# Shaping an antibody Fv against a BspA family protein

The target is a bacterial BspA family leucine-rich repeat surface protein: MKYKPQTKEELKKLVEDESIYLGDIDTSLITDMSILFYESLRKDFKGIEKWDTSNVKNMQNMFSNAVYFNHNIEKWNVSKVENMGAMFLRCLDFNQPLNDWNVSDVKDMSAMFALAESFNMPLNKWNTCNVFDMRAMFNMALNFN

The starting Fv, numbered sequentially along each chain (H: heavy, L: light; target residues have no prefix): VH: QVQLQESGPGLVKPSETLSLTCTVSGFSISKSEWHWVRQAPGKGLEWLGVIYRTGRTRYNTPFTSRLTISVDTSKNQFSLKLSSVTAADTAVYYCAREVGFQLVHWGQGTLVTVSS VL: EIVLTQSPDFQSVTPKEKVTITCRASQSVLNFLHWYQQKPDQSPKLLIKHASTLESGIPSRFSGSGSGTDFTLTINSLEAEDAATYYCQQWFYMPETFGQGTKLEIK

Co-folded model of the target and the binder:
Amino acid sequence: MKYKPQTKEELKKLVEDESIYLGDIDTSLITDMSILFYESLRKDFKGIEKWDTSNVKNMQNMFSNAVYFNHNIEKWNVSKVENMGAMFLRCLDFNQPLNDWNVSDVKDMSAMFALAESFNMPLNKWNTCNVFDMRAMFNMALNFN
Amino acid sequence: QVQLQESGPGLVKPSETLSLTCTVSGFSISKSEWHWVRQAPGKGLEWLGVIYRTGRTRYNTPFTSRLTISVDTSKNQFSLKLSSVTAADTAVYYCAREVGFQLVHWGQGTLVTVSS
Amino acid sequence: EIVLTQSPDFQSVTPKEKVTITCRASQSVLNFLHWYQQKPDQSPKLLIKHASTLESGIPSRFSGSGSGTDFTLTINSLEAEDAATYYCQQWFYMPETFGQGTKLEIK
């Protein structure tokens, strides 16, 4: 049975229940995914790649300190996202391709990959012309470049 | 209520290994980051290192060759081993729990004296 | 490594006065700076997180401000129990570092 949360609060409740398969969640109504997996202990993110992110505007801290997160999300439509600040802060294992993301609307990437110790994927296709804050974007991203 | 308690010998001979254990009650050790901080007599706080819930560690630069932090999940404990100690390692040693990137819960501290 | 330099090292203070303590980072730590209080013979206690957010249970006379390299801890109306050593701490750059401390004593 698919779940179709109408609010961030309903979505957050669903993702905190680890018995729910993430791929059964229809996220098409969600515009705010900030802090959704903040400090999450979840190890299995299978199904999250199927999420419809096309209406999401805010992903701030979405995986901040989700230390086990390392799932492929390269096909997410992030074209409307404006805030990716600290999105992968201290995601120690994260190393997935993101180069095809359209980040042209993003304004904040501060600390986005800070302490993401394993991250080393190319981002050379990213258009960051609208980003106002890139401070410490790769602080302690030890393998980057 | 989360409580941390340091234990171990209060006296260690020069060149030997300082070994301390932090016993955690009221919280599962596998669900946080755990730190060691020390304070030499009359001096300030010095961060020693952290063990992440993943088992990875980060150590302060002067300690990278001498310091080991490890976890025993079956006893809900984490430990510090500092090899080749000198009088400069005499300090009060604190264990601490990180919550949301801050050191929120602290042990009472244990004085370790390095003396022959 | 980030050096945090506090000022002053020591201050003798009178109850009810406003007290300010500064912390300067050798390079920007954004707002990833915390303040701790350590009373004599006690372990440190978190006061302020992320430069300006008061920790739960901490009296409102404490406040923090700043970002980047320059930070301030303020005690707006000092109480006798505030006699302690205060430390700033940054965690954003490894290794994590503390300032050298500021000791407040009551006159």
């Amino acid at each position: 049975m698919k779940y179709k949360p109408q609010t961030k609060e309903e979505l957050k409740k669903l993702v905190e229940d680890e018995s729910i398969y993430l791929g059964d969640i229809d996220t098409s109504l969600i515009t705010d995914m900030s802090i959704l997996f903040y400090e999450s202990l979840r190890k299995d993110f299978k199904g999250i790649e199927k999420w419809d992110t096309s209406n999401v505007k805010n992903m701030q801290n979405m995986f901040s300190n989700a230390v086990y997160f390392n799932h492929n999300i390269e096909k997410w439509n992030v074209s409307k996202v404006e805030n990716m600040g600290a999105m992968f802060l201290r995601c120690l294992d994260f190393n997935q391709p993101l180069n095809d993301w359209n980040v042209s609307d993003v304004k904040d990437m501060s600390a986005m990959f800070a302490l993401a110790e394993s991250f080393n994927m190319p981002l050379n296709k990213w258009n960051t012309c609208n980003v106002f804050d890139m401070r410490a974007m790769f602080n302690m991203a030890l393998n980057f470049n | 209520q989360v409580q941390l308690q340091e234990s171990g010998p209060g006296l260690v001979k020069p060149s030997e290994t300082l070994s301390l254990t932090c016993t955690v009650s009221g919280f599962s050790i596998s669900k946080s980051e755990w730190h060691w901080v020390r304070q030499a007599p009359g001096k300030g706080l010095e961060w020693l290192g952290v063990i992440y819930r993943t088992g990875r560690t980060r150590y302060n630069t002067p300690f990278t060759s001498r310091l080991t932090i490890s976890v025993d999940t079956s006893k809900n404990q984490f430990s510090l081993k500092l090899s080749s100690v000198t009088a400069a390692d005499t300090a009060v040693y604190y264990c601490a729990r990180e919550v949301g990137f801050q050191l929120v819960h602290w042990g009472q501290g244990t004085l370790v004296t390095v003396s022959s | 490594e980030i050096v945090l330099t506090q000022s002053p090292d020591f201050q003798s203070v009178t109850p009810k006065e406003k007290v300010t303590i500064t912390c300067r980072a050798s390079q920007s730590v954004l707002n990833f700076l915390h303040w701790y209080q350590q009373k004599p013979d006690q372990s440190p206690k978190l006061l302020i997180k992320h430069a300006s957010t008061l920790e739960s249970g901490i009296p409102s006379r404490f406040s923090g401000s700043g970002s980047g390299t320059d930070f301030t801890l303020t005690i707006n109306s000092l109480e006798a129990e505030d006699a302690a050593t205060y430390y700033c701490q940054q965690w954003f750059y490894m290794p994590e570092t503390f300032g050298q401390g500021t000791k407040l004593e009551i006159k």

All structures and mutation effects here are inferred from computed predictions, not measured.

## The CDR3 loops

Consider R to W at position H:58, F to V at L:92 and Y to N at L:93, which together greatly worsen predicted binding. Originally, H:R58 forms a salt bridge with target E117, L:F92 covers A111, A114, A136 and N139, and L:Y93 rests against N139. The variant has no reliable pose, so its contacts cannot explain the loss.

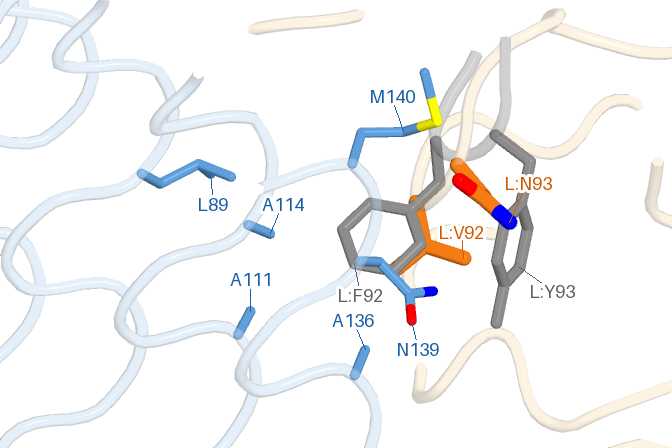
F to V at L:92 and Y to N at L:93 near A111, A136 and N139, with old side chains gray, new ones orange and target residues blue. Each close-up shows one of several predicted models, with close polar atoms joined by dashes; some don't hold up in repeat predictions, and the text doesn't count them.

The variant with F to E at position H:101 and Y to L at L:93 shows far poorer predicted binding than the start. H:F101 lies against Y38, N65, L89 and R90, where a charged carboxylate may replace a broad ring poorly. Again, the binder cannot be placed confidently.

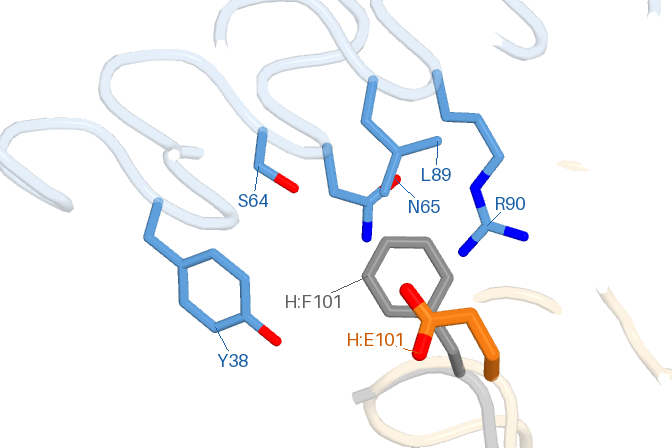
F to E at H:101, overlaid on the starting pose beside Y38, N65, L89 and R90.

Combining G to S at position H:100 with F to L at L:92 is predicted to stabilize the complex. Serine keeps the backbone hydrogen bond to E39 and adds one through its hydroxyl. Leucine narrows the packing to A136 while retaining the backbone bond to N139. Elsewhere, H:R56 gains a hydrogen bond to S118, and L:F32 meets L89. This design becomes the current lead.

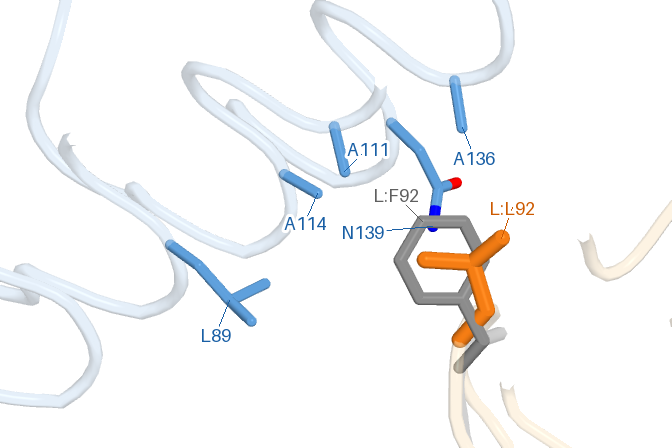
F to L at L:92 beside A111, A114, A136 and N139.

## The heavy chain around V67 and R90

For E to D at position H:33, R to G at H:53 and F to Y at L:32, the predicted binding outlook is negative. H:D33 preserves the salt bridge to R90, and L:Y32 reaches A111 as well as L89. Glycine, however, gives up arginine's packing against L41, V67 and Y68 and only grazes Y68, a plausible source of the loss.

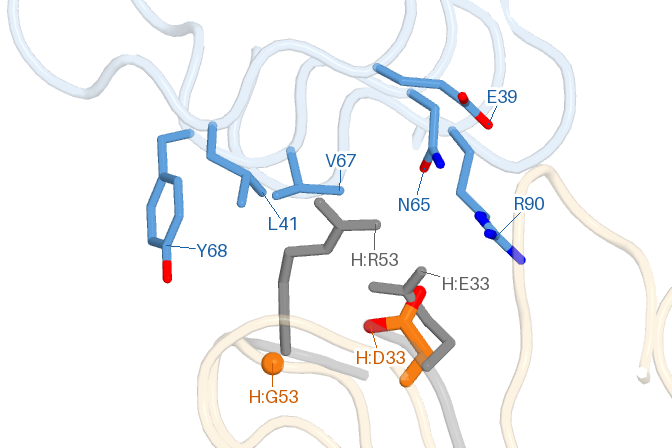
R to G at H:53 and E to D at H:33 near L41, V67, Y68 and R90.

Predicted binding after R to T at position H:53 and S to R at H:100 is much weaker than the current lead's. Threonine reaches only L41, while H:R100 trades the E39 hydrogen bonds for packing against Y38. H:R56 also loses S118, and L:W91 loses L89. Either mutation could be responsible.

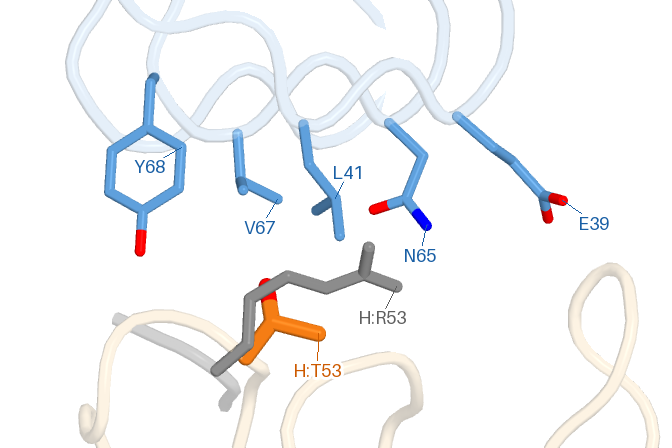
R to T at H:53 beside L41, V67 and Y68.

If E to H at position H:33, R to D at H:58 and W to F at L:91 are introduced, binding is expected to improve. Histidine exchanges the R90 salt bridge for a hydrogen bond to N65 and packing against V67. Yet H:D58 replaces another salt bridge with a like charge near E117, and L:F91 leaves L89 to skim L115. The contacts do not readily explain the gain, but this becomes the current lead.

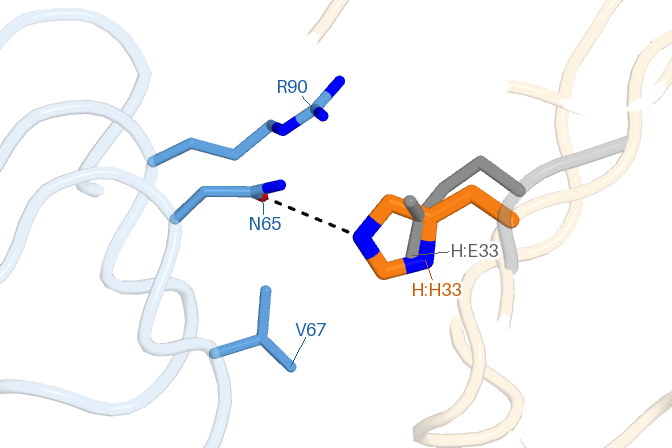
E to H at H:33 among N65, V67 and R90.

Consider E to W at position H:98 with V to R at H:99, which sharply worsens predicted binding and leaves no dependable pose. H:V99 only brushes E39, but H:E98 is the current lead's remaining salt bridge partner for R90. Tryptophan cannot supply that charge, which may explain the result.

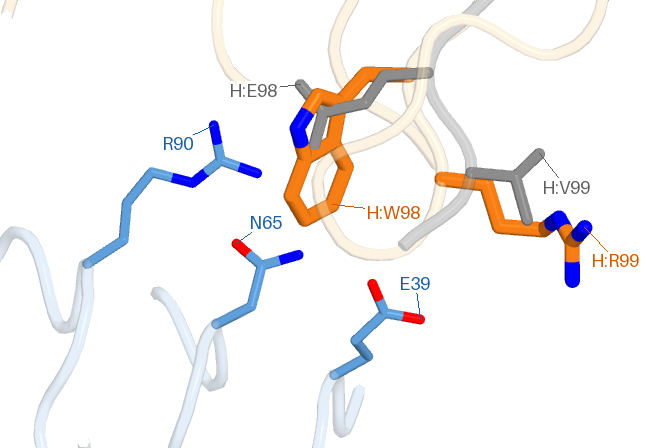
E to W at H:98 and V to R at H:99, overlaid on the earlier pose near E39, N65 and R90.

The variant with R to N at position H:53 and Y to T at L:93 shows poorer modelled binding. Asparagine keeps the backbone bond to Y68 but loses arginine's packing and its hydrogen bonds to the S40 and N65 backbones. L:T93 replaces packing against N139 with a hydrogen bond, while L:L92 loses its own backbone bond there. Either site may contribute.

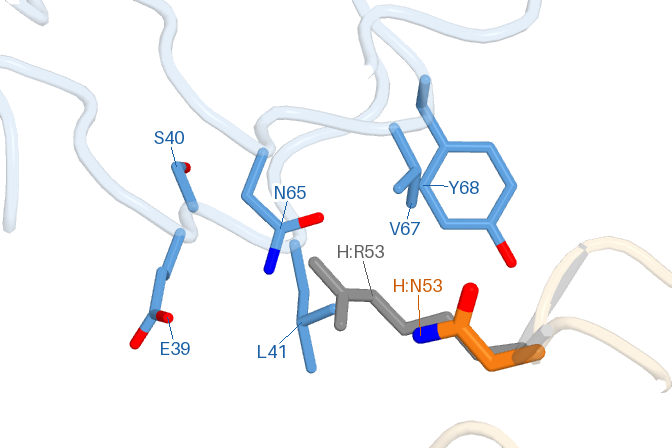
R to N at H:53 near S40, L41, N65, V67 and Y68.

## The alanine patch and the surface around E39

Reverting S to G at position H:100 and L to F at L:92 is predicted to destabilize the complex greatly. The hydroxyl bond to E39 disappears, while phenylalanine adds contact with A111. This supports the serine and leucine pair in a second background, without separating their contributions.

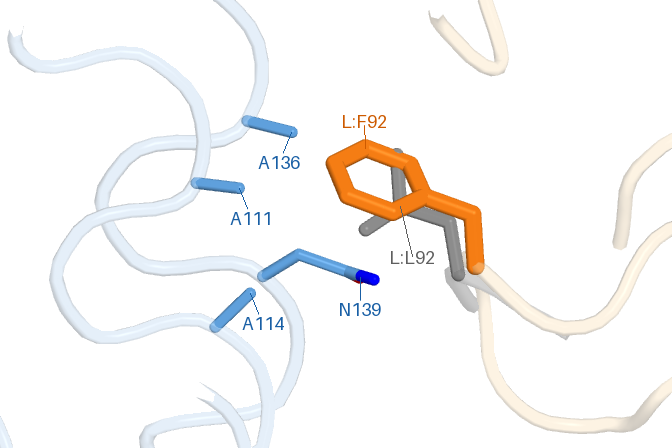
L to F at L:92 beside A111, A114, A136 and N139.

For R to A at position H:53, V to K at H:99 and L to F at H:103, the computed binding outlook is positive. Alanine retains only the backbone bond to Y68. H:K99, like valine, hardly reaches E39, and neither side chain at H:103 contacts the target consistently. Lysine might attract E39 from a distance, but the contacts leave the gain unexplained. All three mutations pass into the current lead.

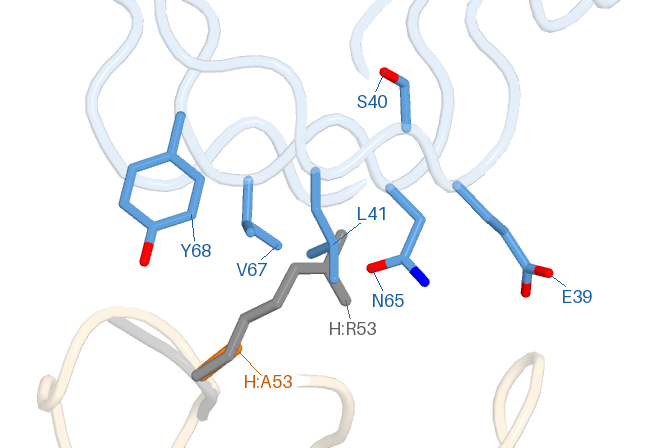
R to A at H:53 near L41, N65, V67 and Y68.

## Across the face from V67 to N139

Expected binding after H to T at position H:33, D to K at H:58 and F to Q at H:101 is weaker. H:K58 restores the E117 salt bridge, H:Q101 hydrogen bonds to N65, H:S100 bonds to Y38, and H:K99 settles against E39. However, H:33 loses its packing against V67, as does H:101 against L89 and R90. The new polar contacts, which must compete with water, may not repay that loss.

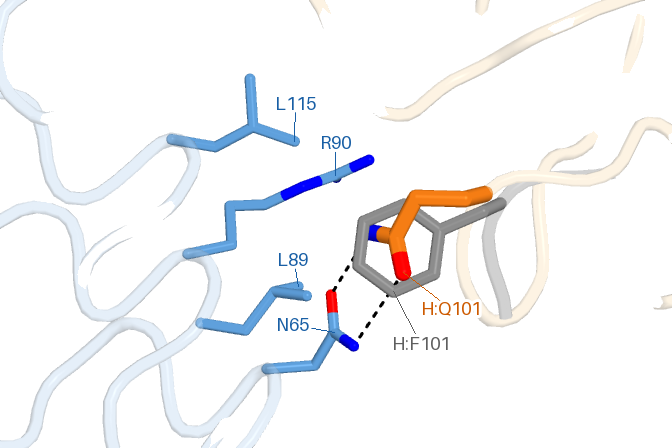
F to Q at H:101 near N65, L89 and R90.

If T to I at position H:54, L to H at L:92 and M to V at L:94 are introduced, binding is predicted to weaken greatly. H:54 and L:92 keep their partners, and L:94 holds L115 while swapping A141 for M140. These small shifts explain little, although polar histidine may suit the alanine patch poorly.

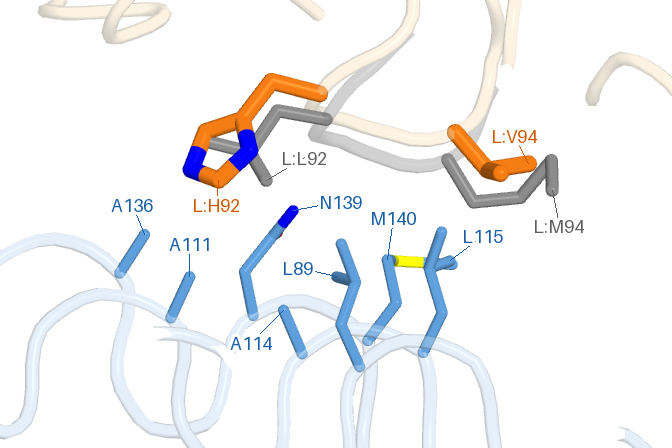
L to H at L:92 and M to V at L:94 near L115, A136, N139 and M140.

Consider D to K at position H:58, L to N at L:30 and L to W at L:92, which leave predicted binding far worse. This time lysine makes only glancing contact with E117, M140 and L142. L:N30 loses leucine's packing against R135. L:W92 adds A111, as phenylalanine does, suggesting that covering more of this patch is not enough.

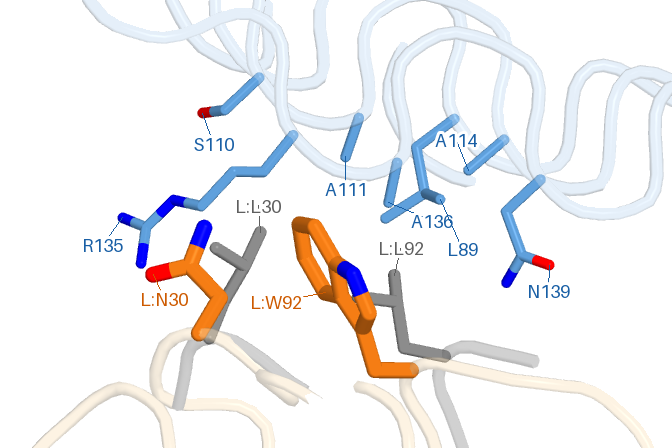
L to W at L:92 and L to N at L:30 near A111, R135, A136 and N139.

The variant with H to V at position H:33, T to M at H:54 and F to W at H:101 shows much poorer computed binding. Both H:33 and H:54 let go of V67, while tryptophan keeps L89 and R90 and adds N65. H:Y52 gains V67 packing and a hydrogen bond to R90, which L:F91 now also meets. But H:K31 loses L41 and H:A53 loses Y68, so the interface may be shifting at the expense of that edge.

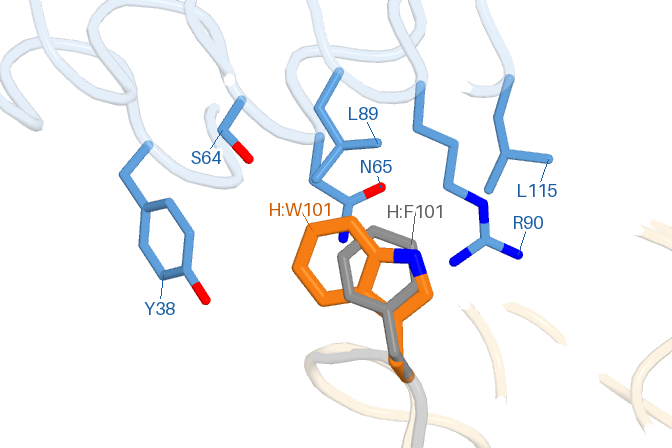
F to W at H:101 near Y38, N65, L89 and R90.

Combining K to H at position H:31, E to Y at H:98 and S to H at H:100 is predicted to destabilize the complex severely. The replaced side chains provide packing against L41, the R90 salt bridge and a hydrogen bond to E39, respectively. No trustworthy pose emerges, and any of these changes could matter.

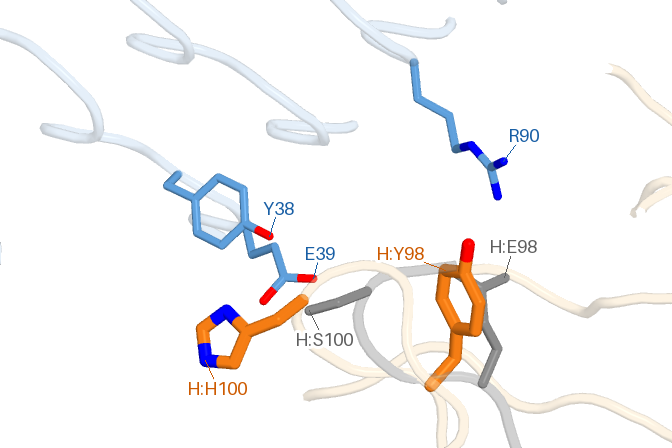
S to H at H:100 and E to Y at H:98 near Y38, E39 and R90.

## The whole interface

The best design carries H:H33, H:A53, H:D58, H:K99, H:S100, H:F103, L:F91 and L:L92. Its interface is confidently modelled, and its predicted binding is far better than the starting design's.

Its sequence: VH: QVQLQESGPGLVKPSETLSLTCTVSGFSISKSHWHWVRQAPGKGLEWLGVIYATGRTDYNTPFTSRLTISVDTSKNQFSLKLSSVTAADTAVYYCAREKSFQFVHWGQGTLVTVSS VL: EIVLTQSPDFQSVTPKEKVTITCRASQSVLNFLHWYQQKPDQSPKLLIKHASTLESGIPSRFSGSGSGTDFTLTINSLEAEDAATYYCQQFLYMPETFGQGTKLEIK

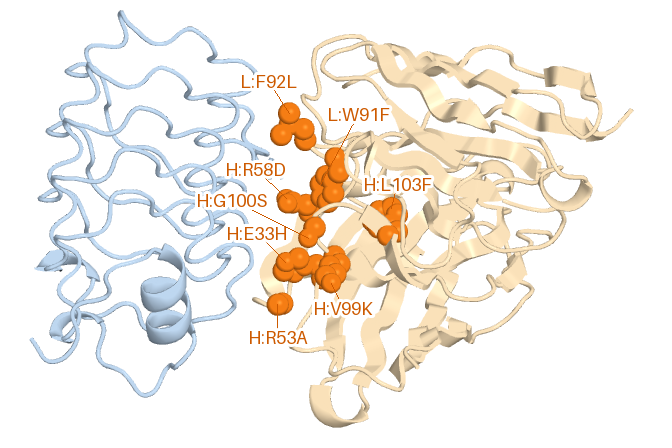
The final complex, with the target pale blue, the binder pale orange and the mutated side chains as orange spheres.

Because mutations always come in groups here, preferences at single positions are inferences. In CDR-H3, the predictions favor an acid at H:98 to pair with R90, a small hydroxyl at H:100 for E39, and phenylalanine at H:101 against L89 and R90. In the light chain, they favor aliphatic leucine at L:92 against A136, with its backbone bonded to N139. Around it, L:L30 meets R135, L:F32 meets L89, L:Y93 meets N139, and L:M94 covers L115 and A141.

The remaining heavy loops supply packing from H:K31, H:H33 and H:T54 along L41, V67 and Y68, an aromatic H:Y52 against R90 and target L92, and a positive H:R56 bridging D93 and E117. In suitable combinations, both arginine at H:53 and a salt bridge from H:58 are dispensable.

The predictions disfavor designs that put an aromatic at H:98, a bulky side chain at H:100, a polar or larger one at H:101, or a ring at L:92. Extra contacts alone do not ensure better predicted binding.